The target is the TOPRIM domain-containing, OLD protein-like protein of Actinomycetota, possibly just one domain of it. The site is a stretch of strand flanked by helices and loops, where a leucine-rich patch lies between charged side chains. The binder is an 89-residue minibinder. All structures and changes in binding here are computed, and none is measured.

Target sequence: MLVEGASDRAAVEALADTQGRSLAADGWAVLPMGGAMSVRRYVGLLGPDGLGLALRGLCDAAEVRFFDRAGMRPADVHVCRPDLEGELIRALGTAGVEAVLDDEGDLRLFRMFQQQPAQRPRTVEQQLHRFLGTTSGRKEHYGRALVLALPADRVPGPLLGLLARG

Starting binder: MNEKELYEKLKRAVPDATPEQLDRAVRLVAEALREVGVEDIAEFLNAPGGALPVVKSLVSYIVAHPGGVGWTILERLVEKLKERWKARQ

Folding the sequences together gives this model.
Amino acid sequence: MLVEGASDRAAVEALADTQGRSLAADGWAVLPMGGAMSVRRYVGLLGPDGLGLALRGLCDAAEVRFFDRAGMRPADVHVCRPDLEGELIRALGTAGVEAVLDDEGDLRLFRMFQQQPAQRPRTVEQQLHRFLGTTSGRKEHYGRALVLALPADRVPGPLLGLLARG
Amino acid sequence: MNEKELYEKLKRAVPDATPEQLDRAVRLVAEALREVGVEDIAEFLNAPGGALPVVKSLVSYIVAHPGGVGWTILERLVEKLKERWKARQ
């Protein structure tokens, strides 16, 4: 499974954990690429013309073309719109995300962030999206934490599709 | 690039890797490089499509899942690189 970064890997592995699955035992490795522009390199070395491994991708809406150009089938590429954080915020709702921030001890920092002049005209959803992206450490941590907070019937479709056994 | 430089690049990219994991990854690459007569690890890894980022990703996976398929994939990747290198001769 090819993902852009460590937050994507954290989310995918957290979802597998909630399903009682070991992706490694199923023969899947989740590889962060460090950017979707590199996907052709990974497909060339690991895919049909390389090692012949089965490949699946998880990407942002703006990144789909890099997977297409690399020769991955659309059925094997799972798209988050606009990105993974956006999918998770919609699935949990703003109150659900704030509850996770509170459990992790970050809600006060988020309230201070909301008071910044640049943030005040934004919706709470936009503020949450921006806040989660302020550091790479926060993105990675909350990639796991938000997935663990999801009700089983609220898992975003791209994540369900990526982990589908079929 | 030599073996020590590859070791340091992998250690920087995957700081949680154990010395044993780093040594094993470097040995796999270095043994393959010697079998095809290439002296420069950077030349070996980059000539058939830029494998160094993929090696870094595999070492990162191995740290997270040491009993998973990561070592098998890395071994197969290194063998594939040897084949592509020989085909260019």

The binder's helix 4 lies across target L31 and Y42, while helix 5 covers target L45, L51 and L53. Each mutant is built on, and compared with, the incumbent, the best design so far.

S60Y/A64R alters helix 4, where S60 hydrogen-bonds to target R9 and A64 has no lasting contact. With this pair, the binder is predicted to bind more avidly, and the mutant becomes the incumbent. Y60 keeps the hydrogen bond and lies against target R9 and P32, and R64 also rests on R9. The added contact surface probably outweighs the repulsion between the two arginines, though neither replacement can be credited separately.

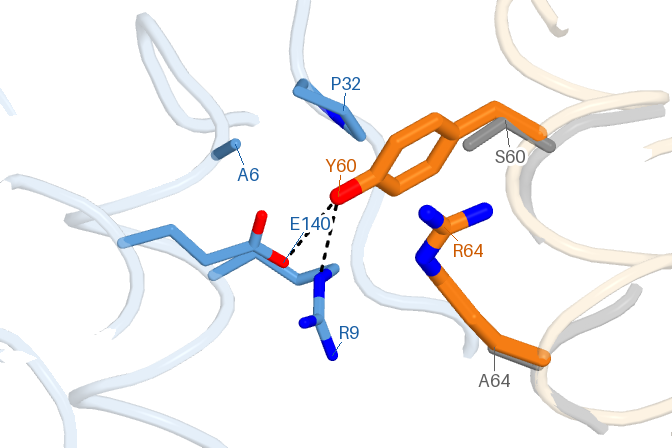
S60Y/A64R near target R9 and P32, with old side chains gray, new ones orange and target residues blue. In every panel, a dashed line is a polar contact in that particular model; only those that persist from model to model count as bonds in the text.

Y61E replaces a helix 4 ring that sits on target A29 and L31. Predicted affinity stands above the incumbent's, so E61 is carried forward. The glutamate keeps both contacts, forms a salt bridge with target R9 and hydrogen-bonds to the backbone of target V30, despite lying near the like-charged target E13. Binder H65 gains contact with target A24, while Y60 loses its hydrogen bond to R9. A smaller, polar side chain seems to suit this strand edge better than the ring.

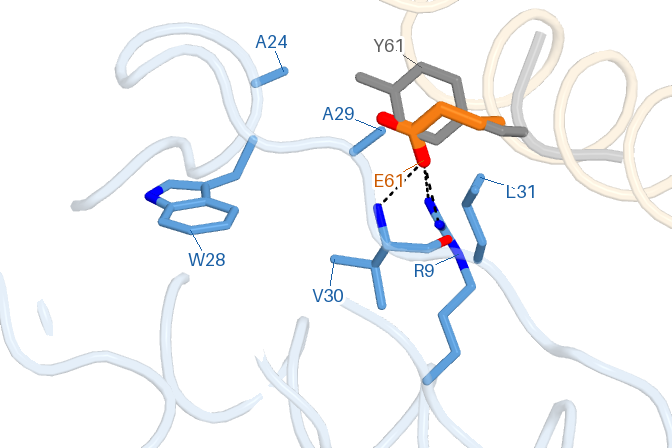
Y61E beside target R9, A29, V30 and L31.

L81Y changes a helix 5 leucine that only grazes target L45. Versus the incumbent, it is predicted to bind about equally well, and it is not kept. Y81 finds no steady partner. Binder P53 gains packing on target Y42, but G49 and V54 lose contacts with target R41, and K80 leaves target G50. The larger ring appears to bring no net benefit here.

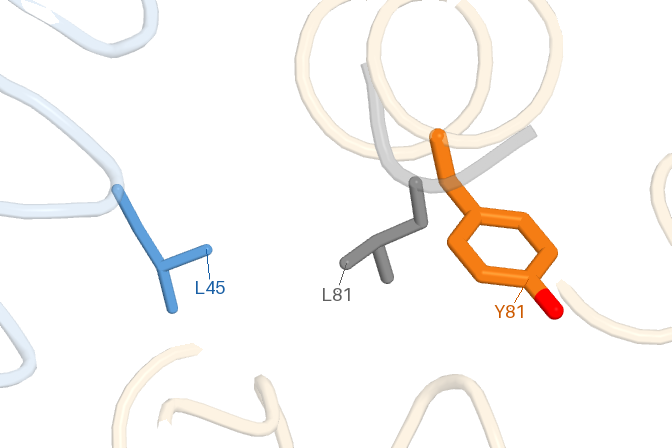
L81Y near target L45.

A51M/L81Y combines that tyrosine with a replacement in helix 4; both old residues just brush target L45. The computed verdict is neutral, and the incumbent stays. M51 engages L45 no more than alanine does, Y81 again has no partner, and binder G49 loses its backbone bond to target R41. The extra bulk apparently goes unused.

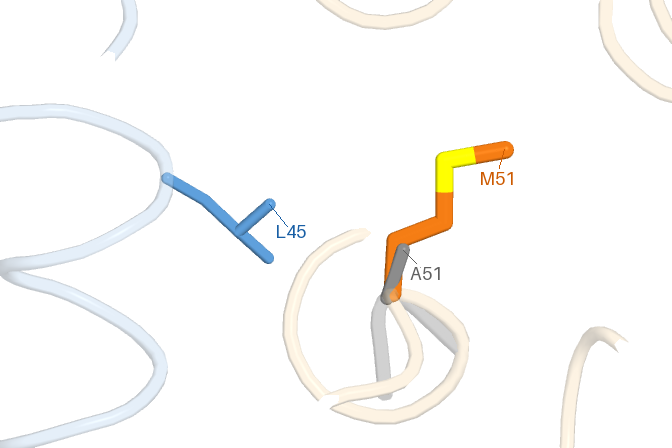
A51M near target L45.

R27K/V29I/R76I changes two helix 2 residues away from the interface, along with R76 in helix 5, which lies against target L51 and hydrogen-bonds to its backbone. The binder is expected to bind less avidly, so the mutant is dropped. I76 still touches L51 but cannot make the hydrogen bond. That is the likeliest cost, although K27 and I29, neither of which contacts the target, could affect the fold.

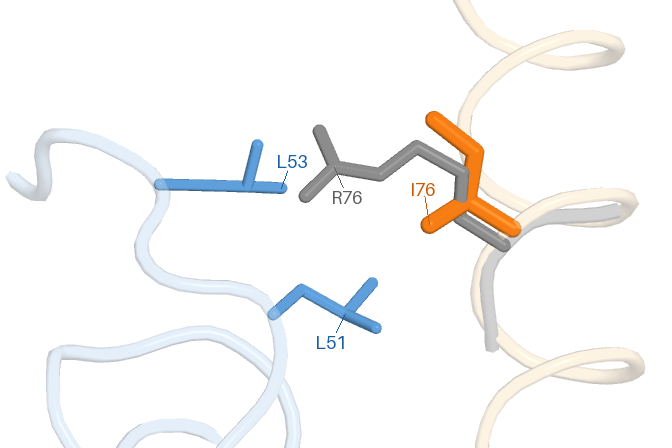
R76I beside target L51 and L53.

S57G removes a helix 4 side chain that nestles against target L31 and Y42 and hydrogen-bonds to Y42 and the P32 backbone. Modelled affinity falls below the incumbent's, and the serine stays. Glycine hardly reaches these residues, and binder G50 and P53 lose contacts with target R41. The small hydroxyl probably anchors the helix, which glycine may also make more flexible.

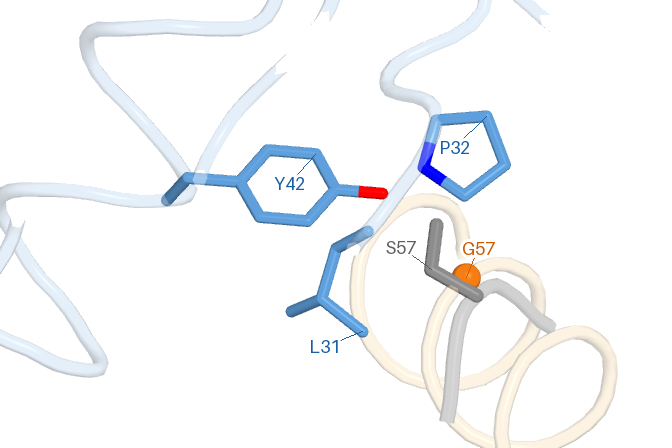
S57G among target L31, P32 and Y42.

E61D/L77R shortens the acid that bridges to target R9 and replaces a helix 5 leucine resting on target L45. Versus the incumbent, it is predicted to bind far worse and is discarded. No reliable bound arrangement emerges, so new contacts cannot be read. Aspartate may fit poorly, or arginine may put a charge on a hydrophobic patch; the effects are not separable.

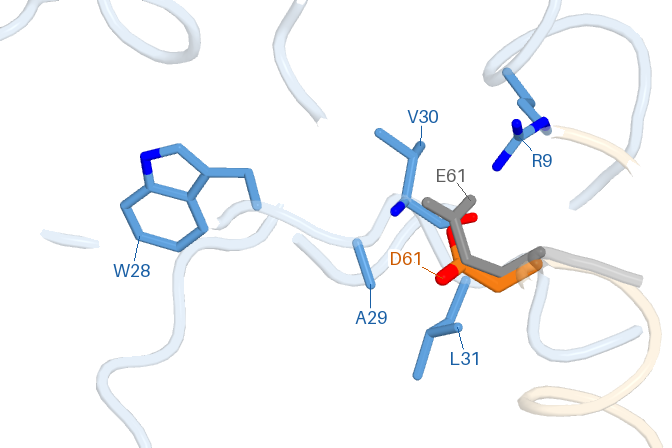
E61D laid onto the incumbent's pose, near target R9, A29, V30 and L31.

E61R/K80W/L81K reverses the charge facing target R9. It also replaces K80, which lies on target G50 and L51, and L81, at the fringe of target L45. The computed verdict is a large loss, and nothing is kept. R61 retains only the contact with target L31, and K81 has none. W80 adds target L45 to its neighbors, and binder H65 trades packing on target A24 for E13. Binder V69 and R84 lose their holds on target G27 and D49, respectively. A positive charge near R9 is a plausible culprit, but the other replacements may contribute.

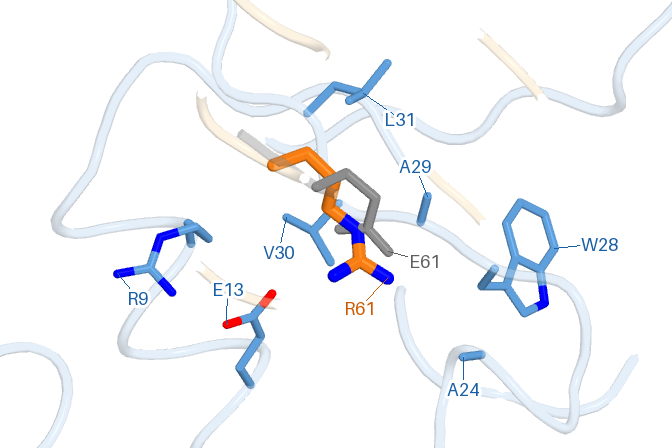
E61R near target R9, E13 and L31.

G50D/V54D/E61L changes a loop glycine whose backbone bonds to target R41, a helix 4 valine seated among target R41, Y42, L45 and L46, and the glutamate at the strand edge. The binder is expected to bind far less avidly, and the incumbent stands. The mutant has no trustworthy placement on the target. Burying an acid at position 54 is probably costly, though losing glycine's flexibility or the polar group at 61 could also matter.

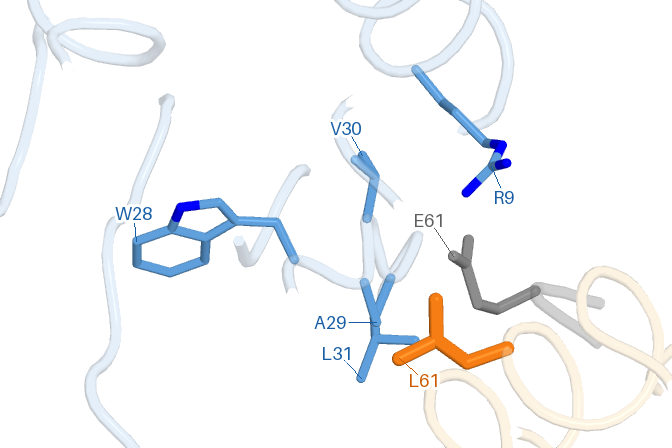
E61L laid onto the incumbent's pose, near target R9, A29, V30 and L31.

E61N puts a neutral amide in place of the acid that bonds to target R9 and V30. Predicted affinity is about level with the incumbent's, and E61 is retained. N61 still sits on target A29 and L31 but makes neither polar bond, while binder Y60 regains its hydrogen bond to R9. The salt bridge thus looks dispensable, perhaps because that regained bond and relief from repulsion by target E13 compensate.

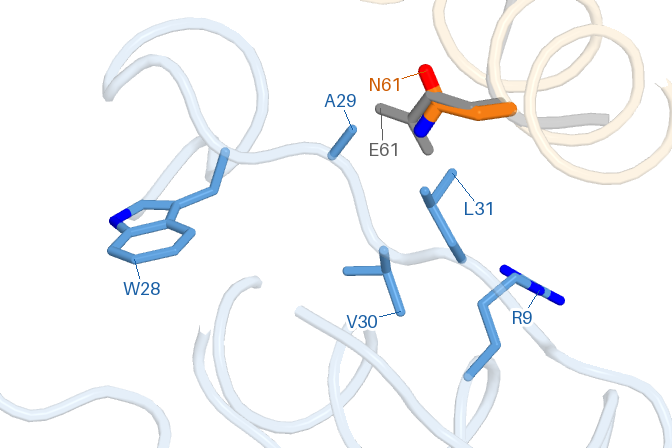
E61N beside target R9, A29, V30 and L31.

P48F/K56E/L81Y replaces loop residue P48 and helix 5 residue L81, both in glancing contact with target L45, and K56 in helix 4, which has no steady partner. Versus the incumbent, it is predicted to bind better, and all three are carried forward. Y81 now settles against L45, F48 only skims it, and E56 makes no contact; binder K80 leaves target G50. Since L81Y alone is neutral, the gain presumably needs F48 or E56, possibly to help seat the tyrosine.

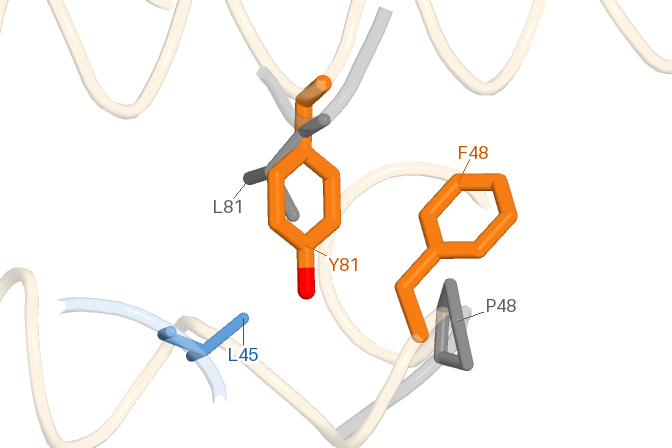
L81Y and P48F around target L45.

R64Q/V69A/I73Q changes the arginine resting on target R9 and two helix 5 residues: V69, on target G27 and A29, and I73, on target L53. The computed verdict is a large loss, and the mutant is rejected. Its position on the target is too uncertain to assign contacts. Shrinking one hydrophobic side chain and making another polar likely loosens helix 5's grip, though R64Q may share responsibility.

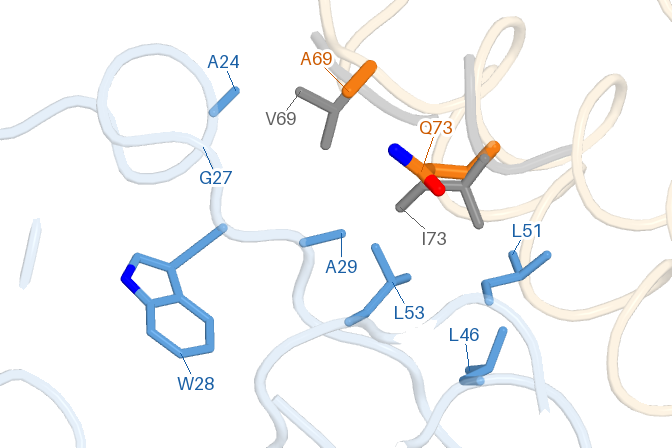
I73Q and V69A near target G27, A29 and L53.

F48Y/R76H/R84W alters the ring skimming target L45 and two helix 5 arginines, which hydrogen-bond to the backbones of target L51 and D49, respectively. The binder is expected to bind less avidly, so none is adopted. Y48 remains peripheral, H76 touches L51 without the hydrogen bond, and W84 has no steady contact. The two missing backbone bonds are the probable cause.

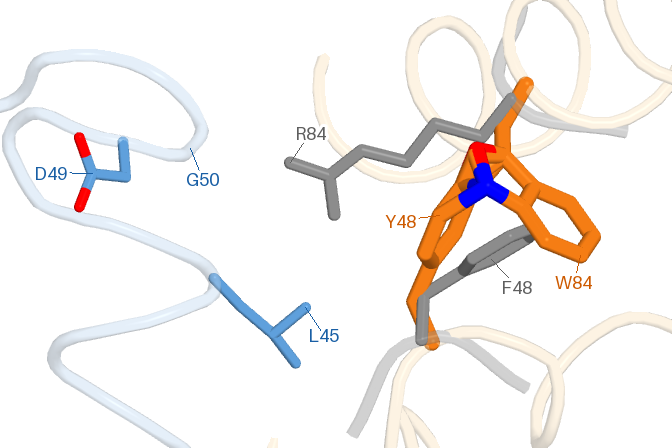
R84W and F48Y near target L45, D49 and G50.

V36I/E83N changes residues in helices 2 and 5 that have no steady contact with the target. Modelled affinity stands below the incumbent's, and the pair is dropped. Neither new residue engages the target, although binder L77 gains contact with target L51, and K80 with target G50. The contacts do not explain the loss.

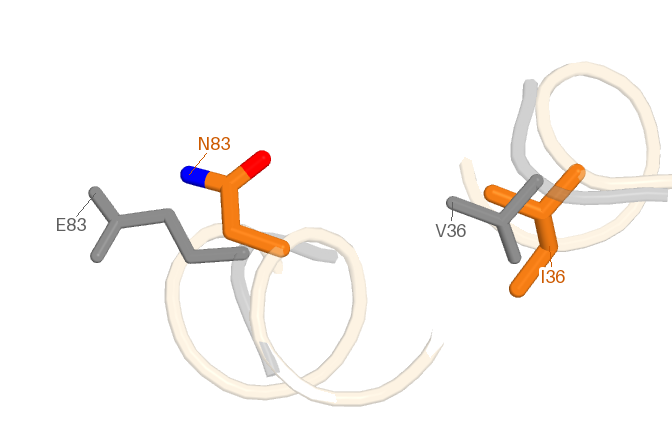
V36I and E83N, with no target residue close enough to draw.

V36I/Y60S pairs the same helix 2 replacement with removal of the ring lying on target R9 and P32. Versus the incumbent, it is predicted to bind worse and is not kept. S60 hydrogen-bonds to R9 but lacks the ring's packing, and binder E61 loses its salt bridge. This suggests that the tyrosine helps, but I36 appears in both of these losing mutants and may itself be harmful.

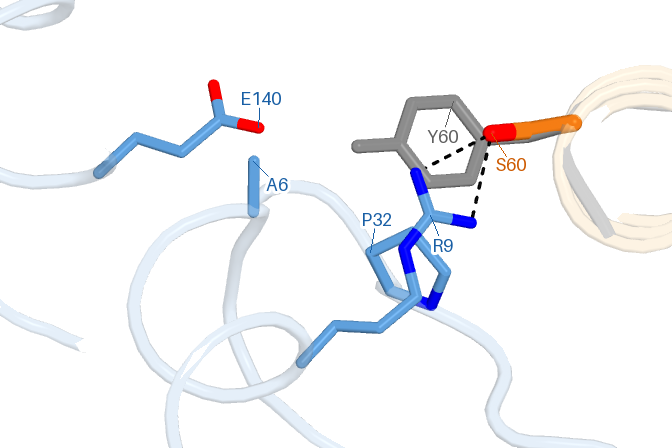
Y60S near target R9 and P32.

The best design overall carries P48F/K56E/S60Y/Y61E/A64R/L81Y. It is predicted to bind far better than the starting binder, with a confidently modelled interface.

Final binder: MNEKELYEKLKRAVPDATPEQLDRAVRLVAEALREVGVEDIAEFLNAFGGALPVVESLVYEIVRHPGGVGWTILERLVEKYKERWKARQ

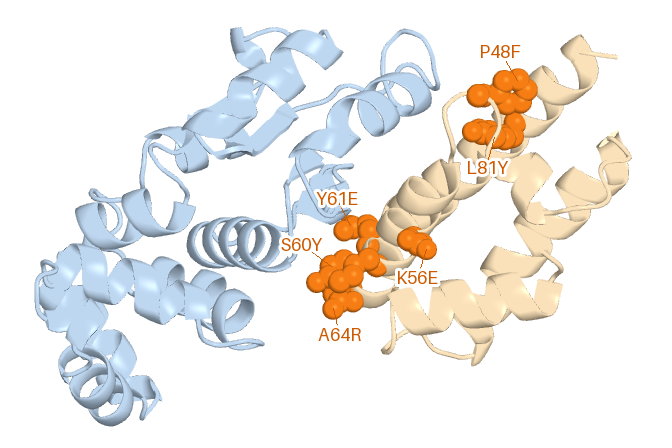
The final complex, with the target pale blue, the binder pale orange and side chains that differ from the start as orange spheres.

The predictions favor a binder that covers the target's hydrophobic surface and hydrogen-bonds to the exposed backbone around it. The best-isolated preferences are serine over glycine at binder position 57, against target P32 and Y42, and a modest polar side chain over tyrosine at 61, where glutamate and asparagine do about equally well.

Evidence from combined replacements favors hydrophobic side chains at binder positions 54, 69, 73 and 77, facing target A29, L45, L46 and L53. It also favors Y60 with R64 over target R9, and arginines at 76 and 84 that reach the backbone of target L51 and D49. The binder's G49–G50 loop holds target R41, and Y81 is part of a gain only alongside F48 and E56. The predictions argue against charges on the leucine patch, a positive residue at 61, and giving up backbone hydrogen bonds for bulk.